Reading the interface between a minibinder and a thioredoxin-like protein

The target is a thioredoxin-like fold domain-containing protein from the Patescibacteria group, with this sequence: MIFFLPYIYIIIGHMVTLQVVTVPGCVECRRFEEWWKVNSAQFPNVKFEEINALEQKGQELVFKYSIFSSPGLIINGDLFSTGGVNTEKLAAKLKEL

We start from a helical minibinder of 93 residues: DNLTVRVIVQLSQYIAFKNAPDRLDAAKSLFKLVEVLYKQGKVSEKDKNFIRKAIKLLKKKIKEAKKEEQTENTKKFIKYLRKAIKVMKKIAN

Modelled complex:
């Protein structure tokens, strides 16, 4: 049954975490959010979390990773980028994982 | 330990000691975060001292930035630092 392929794929795959630290009113953050909305289906193994830098959890991540430009992208606990997002590099990184 | 104060100090130090191309974005973020601290209301005397020290660093950075070519980016950078300092002074009063 071809309908069971998604379950088999999920069972053998690795979950990847993507945390995105944003600031309200950030243009680059909105651009990334729009890209993710369109493209996220390509990355079914990615657990996505958007975190507001002005709230406590966001402040913790800003402090821990020294995120001084938004958005800040953290993949599997490692800082990937800050500022405007290179979506080609991001997609390549997520496919590699 | 007030986390918001710690982040404000960290960001102020980054702004004061680095000539990073993202300093305008950092200054805007500092202003927004300082407004968050102001709305929280209660700041200890120890944390007020940290804010006063951060104000001194930012004032020195403004003096340095005023000596640079006054591009629109530099003018906005100085503007946001002045906005942040104005609120920080209210917090530390």
């Amino acid at each position: 049954m071809i309908f069971f392929l998604p379950y088999i794929y999920i069972i053998i795959g690795h979950m990847v975490t993507l945390q995105v630290v944003t600031v309200p009113g950030c243009v680059e953050c909105r651009r990334f959010e729009e890209w993710w909305k369109v493209n996220s289906a390509q990355f079914p193994n990615v657990k996505f979390e958007e975190i507001n830098a002005l709230e406590q959890k966001g402040q913790e991540l800003v402090f821990k990773y020294s995120i001084f430009s938004s958005p800040g992208l953290i993949i599997n606990g490692d800082l990937f980028s800050t500022g405007g997002v290179n979506t080609e590099k991001l997609a390549a990184k997520l496919k590699e994982l | 330990d007030n986390l918001t104060v710690r982040v404000i100090v960290q960001l102020s130090q980054y702004i004061a000691f680095k000539n990073a191309p993202d300093r305008l974005d950092a200054a805007k973020s500092l202003f927004k975060l300082v407004e968050v601290l102001y709305k929280q209301g209660k700041v200890s005397e120890k944390d007020k001292n940290f804010i006063r020290k951060a104000i001194k660093l930012l004032k020195k950075k403004i003096k340095e930035a005023k000596k640079e070519e006054q591009t629109e980016n530099t003018k906005k950078f100085i503007k946001y630092l002045r906005k942040a300092i104005k609120v920080m002074k209210k917090i530390a009063n």

The site on the target includes a helix bearing Gln59, Glu60 and Phe63, the following loop with Ser66, Phe68 and Ser69, and other loops that supply Val23, Pro24 and Leu54. The binder faces it mainly with its first two helices. Every structure and binding effect here is computed, and none is measured. Each mutant edits the binder, and is both made from and compared with the best design so far.

Problem: With arginine 6 changed to leucine, is the binder predicted to hold the target more tightly or more loosely?

Solution: Far more loosely, so the edit is dropped. Arg6, in the binder's first helix, lies against the target's Phe63, and the mutant has no reliable modelled placement. Arginine may offer the aromatic ring a reach and positive charge that leucine lacks.

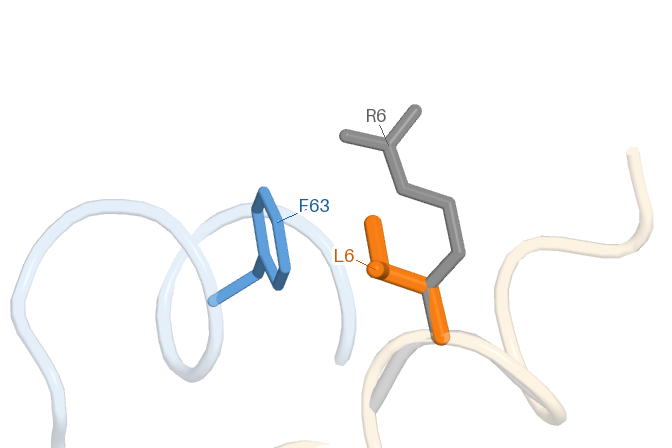
Arginine 6 to leucine, overlaid on the earlier pose, with the old side chain gray, the new one orange and the target's Phe63 blue. The close-ups each come from a single predicted structure, whose polar contacts are dashed; the text counts only contacts that most of the models share.

Problem: Does leucine 3 to serine strengthen the predicted hold?

Solution: No, it becomes much weaker, and leucine stays. Leu3, early in the first helix, rests on the target's Gln59 and Glu60. Serine is probably too small to cover their side chains, though this mutant's position is uncertain.

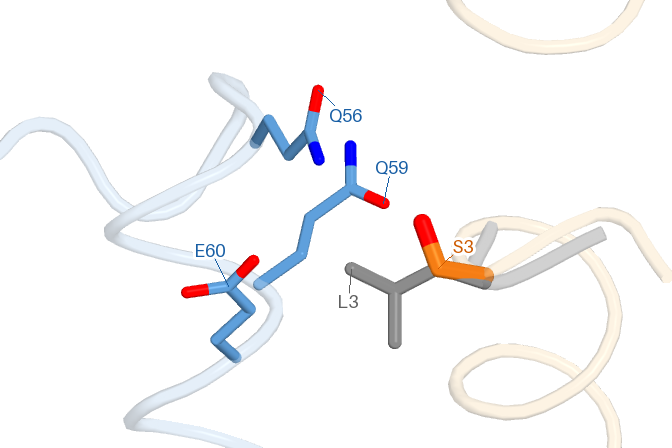
Leucine 3 to serine, overlaid on the earlier pose beside the target's Gln56, Gln59 and Glu60.

Problem: Would glutamine 10 to valine, with aspartate 25 to histidine, disrupt predicted binding?

Solution: Yes, severely, and neither is kept. Gln10, in the first helix, hydrogen-bonds to the target's Phe63 backbone and Ser66, which valine's side chain cannot do. Asp25, in the second helix, only grazes the target's Phe68 and Ser69. No dependable complex emerges, and we cannot divide the blame.

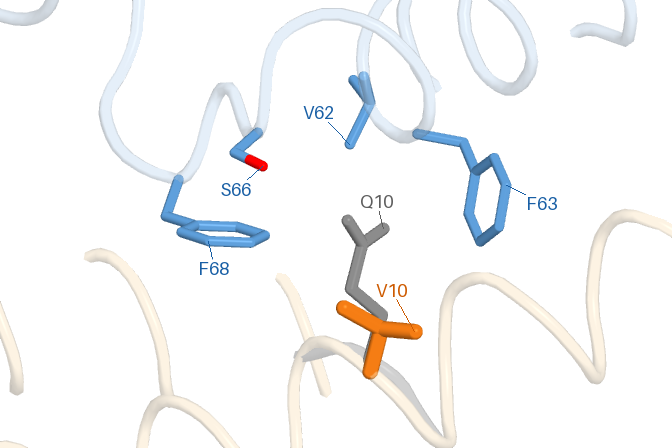
Glutamine 10 to valine, overlaid on the earlier pose near the target's Phe63, Ser66 and Phe68.

Problem: What is the verdict on leucine 11 to phenylalanine with tyrosine 14 to methionine?

Solution: Unfavorable: predicted binding is weaker, and both are dropped. The original first-helix residues both touch the target's Phe68. The pair of edits may spoil the fit around that ring, but the mutant's placement is too doubtful to show how.

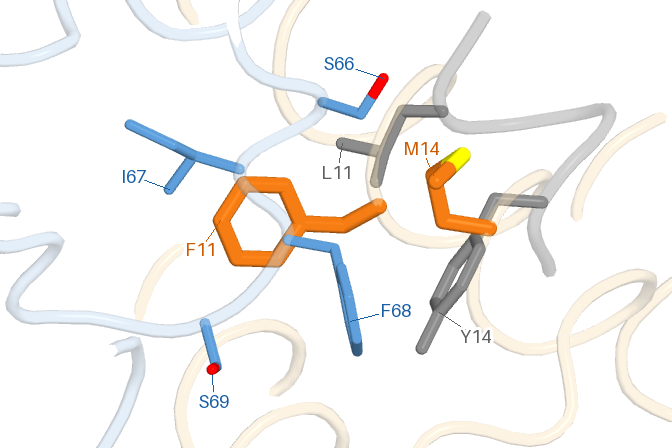
Leucine 11 to phenylalanine and tyrosine 14 to methionine, with the target's Ser66 through Ser69.

Problem: Is binding expected to be tighter or looser after glutamine replaces lysine 32?

Solution: Much tighter, so lysine 32 to glutamine is carried forward. At this second-helix position, both residues hydrogen-bond to the target's Pro24 backbone and touch its Leu54, while only lysine meets its Val23. A neutral amide plausibly keeps the bond without placing a charge among nonpolar groups.

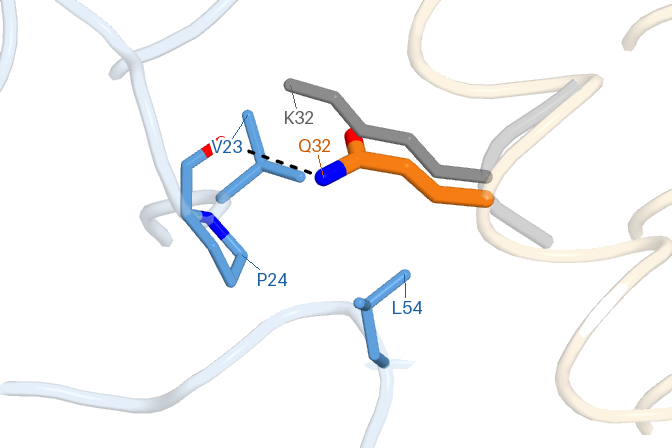
Lysine 32 to glutamine, with the target's Val23, Pro24 and Leu54.

Problem: Does aspartate 22 to lysine, with lysine 76 to arginine, strengthen the modelled grip?

Solution: Yes, it does, and both are kept. Binder loop residue 22 still touches the target's Ser69 and now hydrogen-bonds to its Thr82 backbone. The binder's Asp25 also gains a hydrogen bond to Ser69. Residue 76, in the fourth helix, makes no lasting target contact either way. The new bonds suggest an explanation, but this mutant cannot separate the edits.

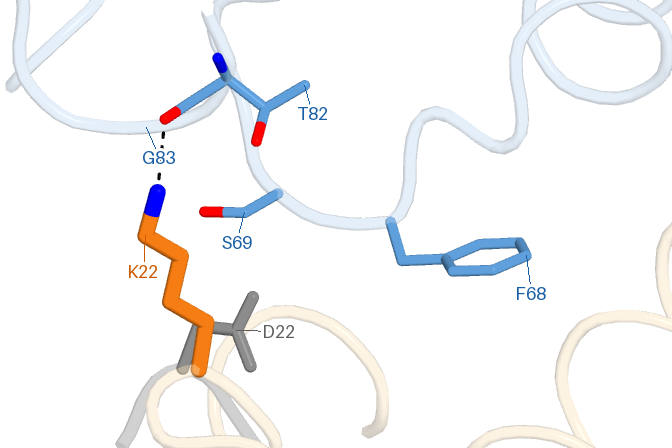
Aspartate 22 to lysine, with the target's Phe68, Ser69, Thr82 and Gly83.

Problem: Would leucine 11 to valine disrupt computed binding?

Solution: Yes, badly, so leucine remains. Valine still reaches the target's Phe68 from the first helix, so contact alone does not explain the loss. Its shorter side chain may fill the space less completely.

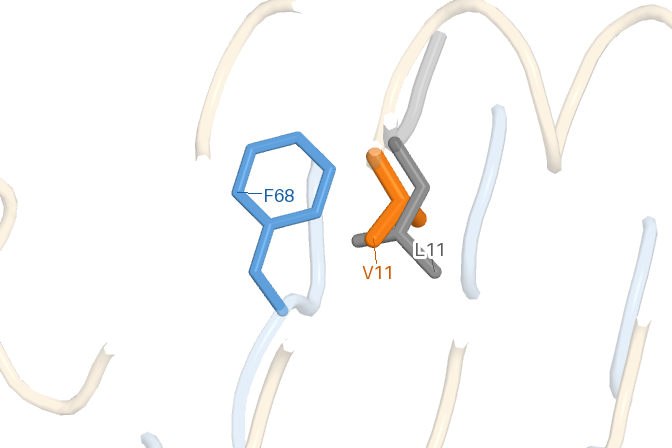
Leucine 11 to valine, beside the target's Phe68.

Problem: What is the verdict on aspartate 25 to leucine?

Solution: Unfavorable: predicted binding is far weaker, and aspartate stays. From the second helix, Asp25 now touches and hydrogen-bonds to the target's Ser69. Leucine's side chain cannot accept that bond, which may be why the mutant finds no convincing placement.

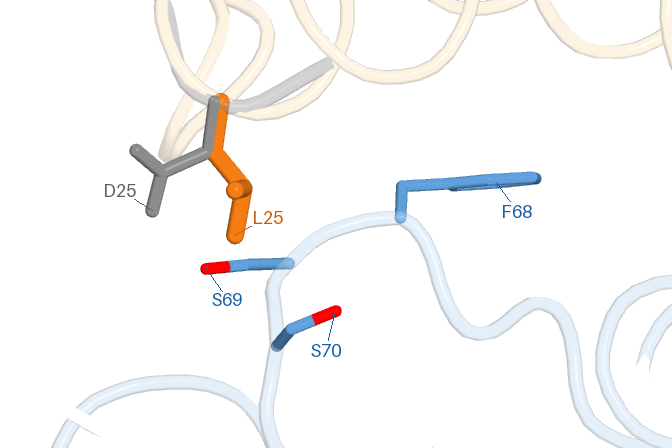
Aspartate 25 to leucine, overlaid on the earlier pose near the target's Phe68, Ser69 and Ser70.

Problem: Does glutamine 10 to arginine make predicted binding tighter or looser?

Solution: Neither; it is about the same, and glutamine is retained. Arginine preserves the first helix's contact and backbone hydrogen bond with the target's Phe63, giving up contact with its Phe68 while bonding to its Ser66. The gain and loss may cancel.

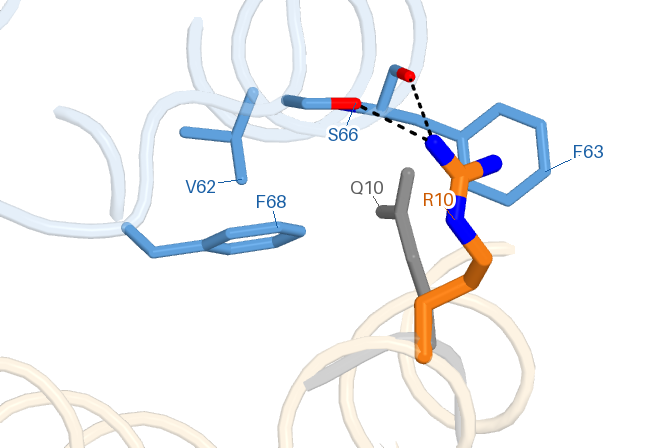
Glutamine 10 to arginine, with the target's Val62, Phe63, Ser66 and Phe68.

Problem: Does leucine 11 to glutamate strengthen the expected hold?

Solution: No, it weakens greatly, and the edit is discarded. The mutant cannot be placed with confidence. Where leucine meets the target's Phe68, a carboxylate would probably shed water without finding a polar partner in return.

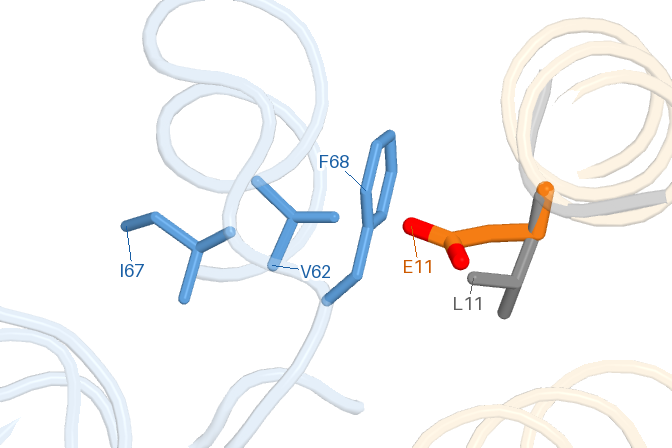
Leucine 11 to glutamate, overlaid on the earlier pose near the target's Val62, Ile67 and Phe68.

Problem: Would phenylalanine 17 to lysine disrupt predicted binding?

Solution: No, it enhances it, and lysine joins the best design so far. Neither residue at this binder loop position touches the target consistently, so the contacts leave the gain unexplained.

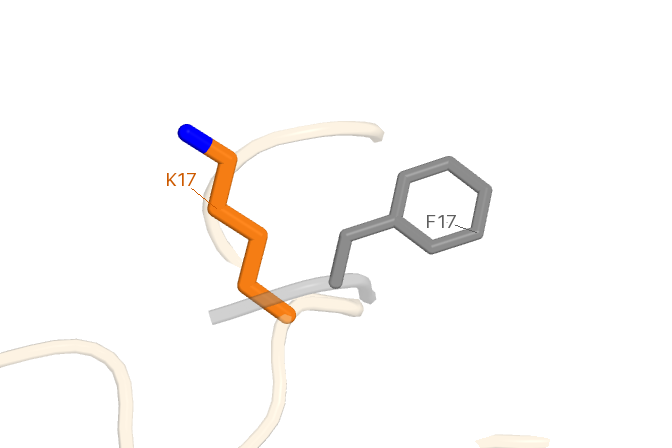
Phenylalanine 17 to lysine, with no target residue near enough to draw.

Problem: What is the verdict on serine 29 to isoleucine?

Solution: Favorable: predicted binding is stronger, and we keep the edit. Ser29, in the second helix, merely brushes the target's Val23, whereas isoleucine settles against its Val23, Phe68 and Ser69. The binder's Ala26 also gains a backbone-to-backbone hydrogen bond with Phe68. The larger nonpolar side chain seems to fill a gap between two target loops.

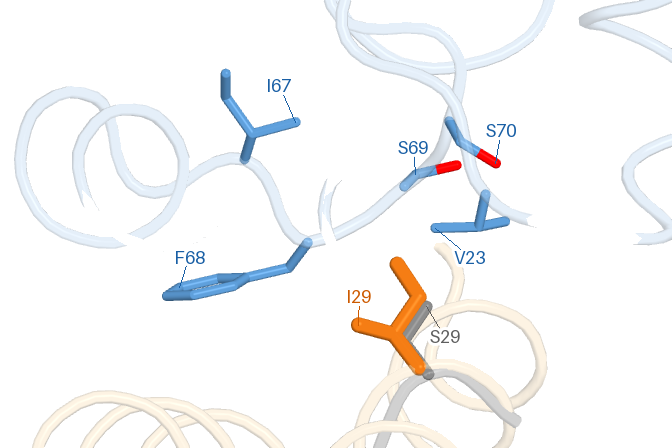
Serine 29 to isoleucine, with the target's Val23 and Ile67 through Ser70.

Problem: On this updated design, does leucine 3 to serine make modelled binding tighter or looser?

Solution: Far looser again, so leucine stays. Serine hydrogen-bonds to the target's Gln56 and Gln59, but leucine's packing against Gln59 and Glu60 disappears. The binder's Thr4 and Val36 also stop resting on the target's Gln59 and Leu54, respectively. The new bonds apparently cannot repay the lost fit.

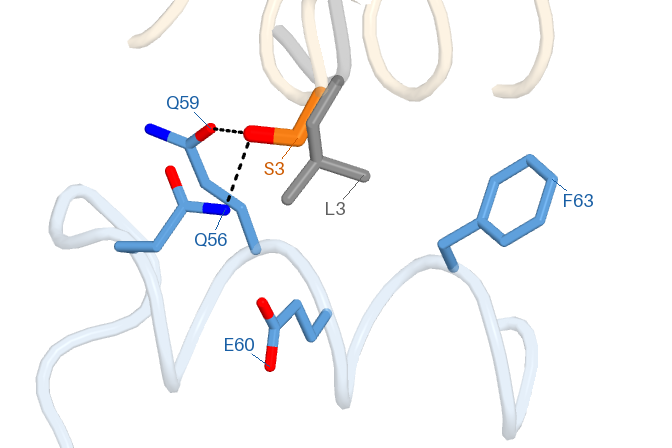
Leucine 3 to serine, with the target's Gln56, Gln59, Glu60 and Phe63.

Problem: Does alanine 26 to glutamine strengthen the computed grip?

Solution: No, it becomes much weaker, and alanine remains. Glutamine touches the target's Phe68 from the second helix, but the backbone bond to that residue is lost, and the binder's Lys22 and Asp25 lose their contacts with the target's Ser69. The extra bulk probably pushes the target loop away.

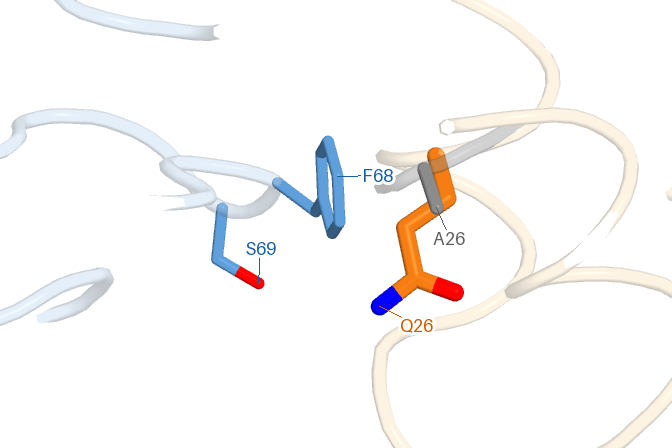
Alanine 26 to glutamine, with the target's Phe68 and Ser69.

Problem: Would tyrosine 14 to phenylalanine disrupt predicted binding?

Solution: No, it looks undisturbed, and without a gain tyrosine stays. Either ring leans on the target's Phe68 from the first helix, suggesting that the hydroxyl contributes little.

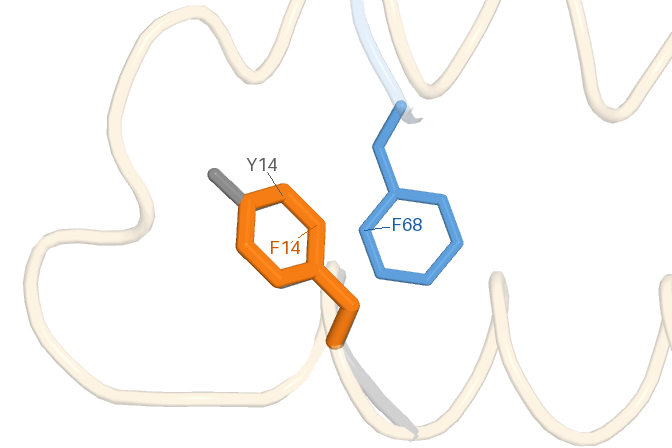
Tyrosine 14 to phenylalanine, beside the target's Phe68.

Problem: What is the verdict on leucine 11 to isoleucine?

Solution: Indifferent: no real change is predicted, and leucine is retained. Both touch the target's Phe68. Isoleucine branches like valine but matches leucine in size, so valine's difficulty was more likely lost volume than branching.

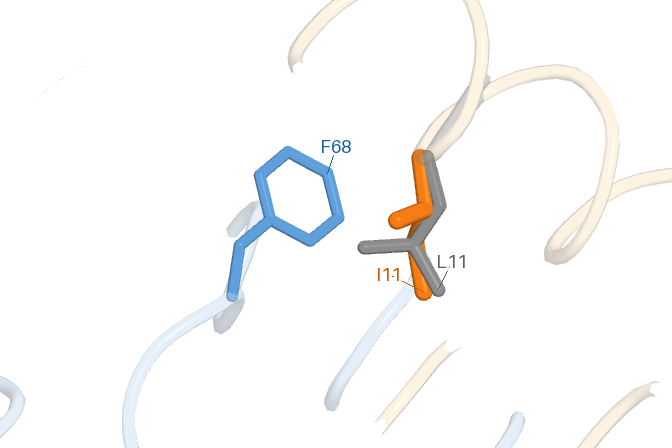
Leucine 11 to isoleucine, beside the target's Phe68.

Problem: Does lysine 22 to aspartate make expected binding tighter or looser?

Solution: Neither; it stays about level, and lysine remains. The binder loop keeps its contact with the target's Ser69 and loses the bond to its Thr82, while the binder's Asp25 gains one to the target's Ser70 backbone. One bond may substitute for the other, which cautions us against crediting the earlier paired gain to Lys22 alone.

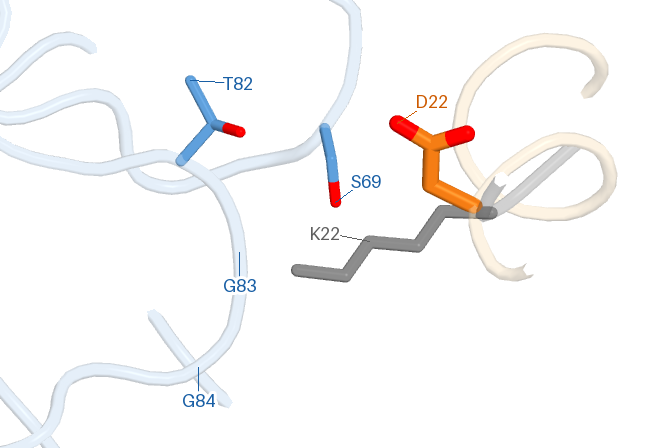
Lysine 22 to aspartate, with the target's Ser69, Thr82, Gly83 and Gly84.

Problem: Does leucine 33 to phenylalanine, with tyrosine 38 to lysine, strengthen the predicted hold?

Solution: No, it stays roughly where it was, and neither second-helix edit is kept. Phenylalanine retains leucine's contacts with the target's Leu54 and Gln59 and adds its Ala53 and Val62, but the binder's Thr4 and Val7 lose their packing against Gln59. Residue 38 has no stable target contact in either form. The new packing may simply displace the old.

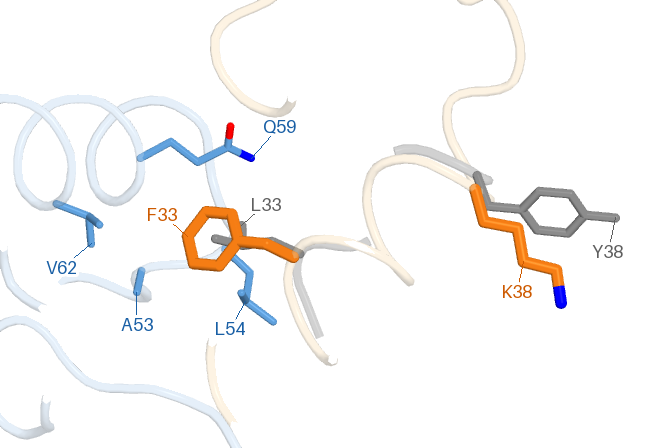
Leucine 33 to phenylalanine and tyrosine 38 to lysine, with the target's Ala53, Leu54, Gln59 and Val62.

The best design overall carries phenylalanine 17 to lysine, aspartate 22 to lysine, serine 29 to isoleucine, lysine 32 to glutamine and lysine 76 to arginine. It is predicted to bind far better than the start, with a confidently modelled interface.

Its sequence is: DNLTVRVIVQLSQYIAKKNAPKRLDAAKILFQLVEVLYKQGKVSEKDKNFIRKAIKLLKKKIKEAKKEEQTENTKRFIKYLRKAIKVMKKIAN

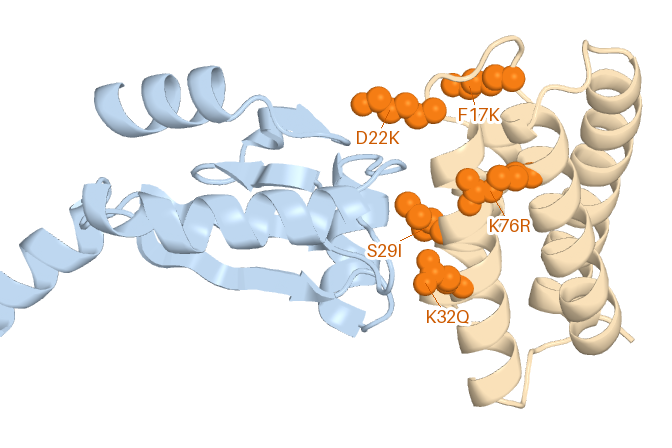
The final complex, with the target pale blue, the binder pale orange and side chains that differ from the start as orange spheres.

So what does this target want from a binder? Along the target's helix, the predictions favor leucine at binder position 3 against Gln59 and Glu60, arginine at 6 against Phe63, and a long hydrogen-bond donor at 10, either glutamine or arginine, for the Phe63 backbone. Around the target's Phe68, they favor leucine or isoleucine at 11 and accept tyrosine or phenylalanine at 14.

On the binder's second helix, they favor aspartate at 25 for the target's Ser69, a small alanine at 26 that lets the backbones meet, nonpolar isoleucine at 29 between the target's Val23 and Phe68, and neutral glutamine at 32 for its Pro24 backbone. They also prefer lysine to phenylalanine at binder position 17, for reasons the contacts do not reveal, while position 22 tolerates either lysine or aspartate.

The predictions argue against shrinking the nonpolar side chains at binder positions 3 and 11, putting a negative charge at 11, replacing the charged residues at 6 or 25 with leucine, and crowding position 26. An added contact seems to help most when the existing ones survive it.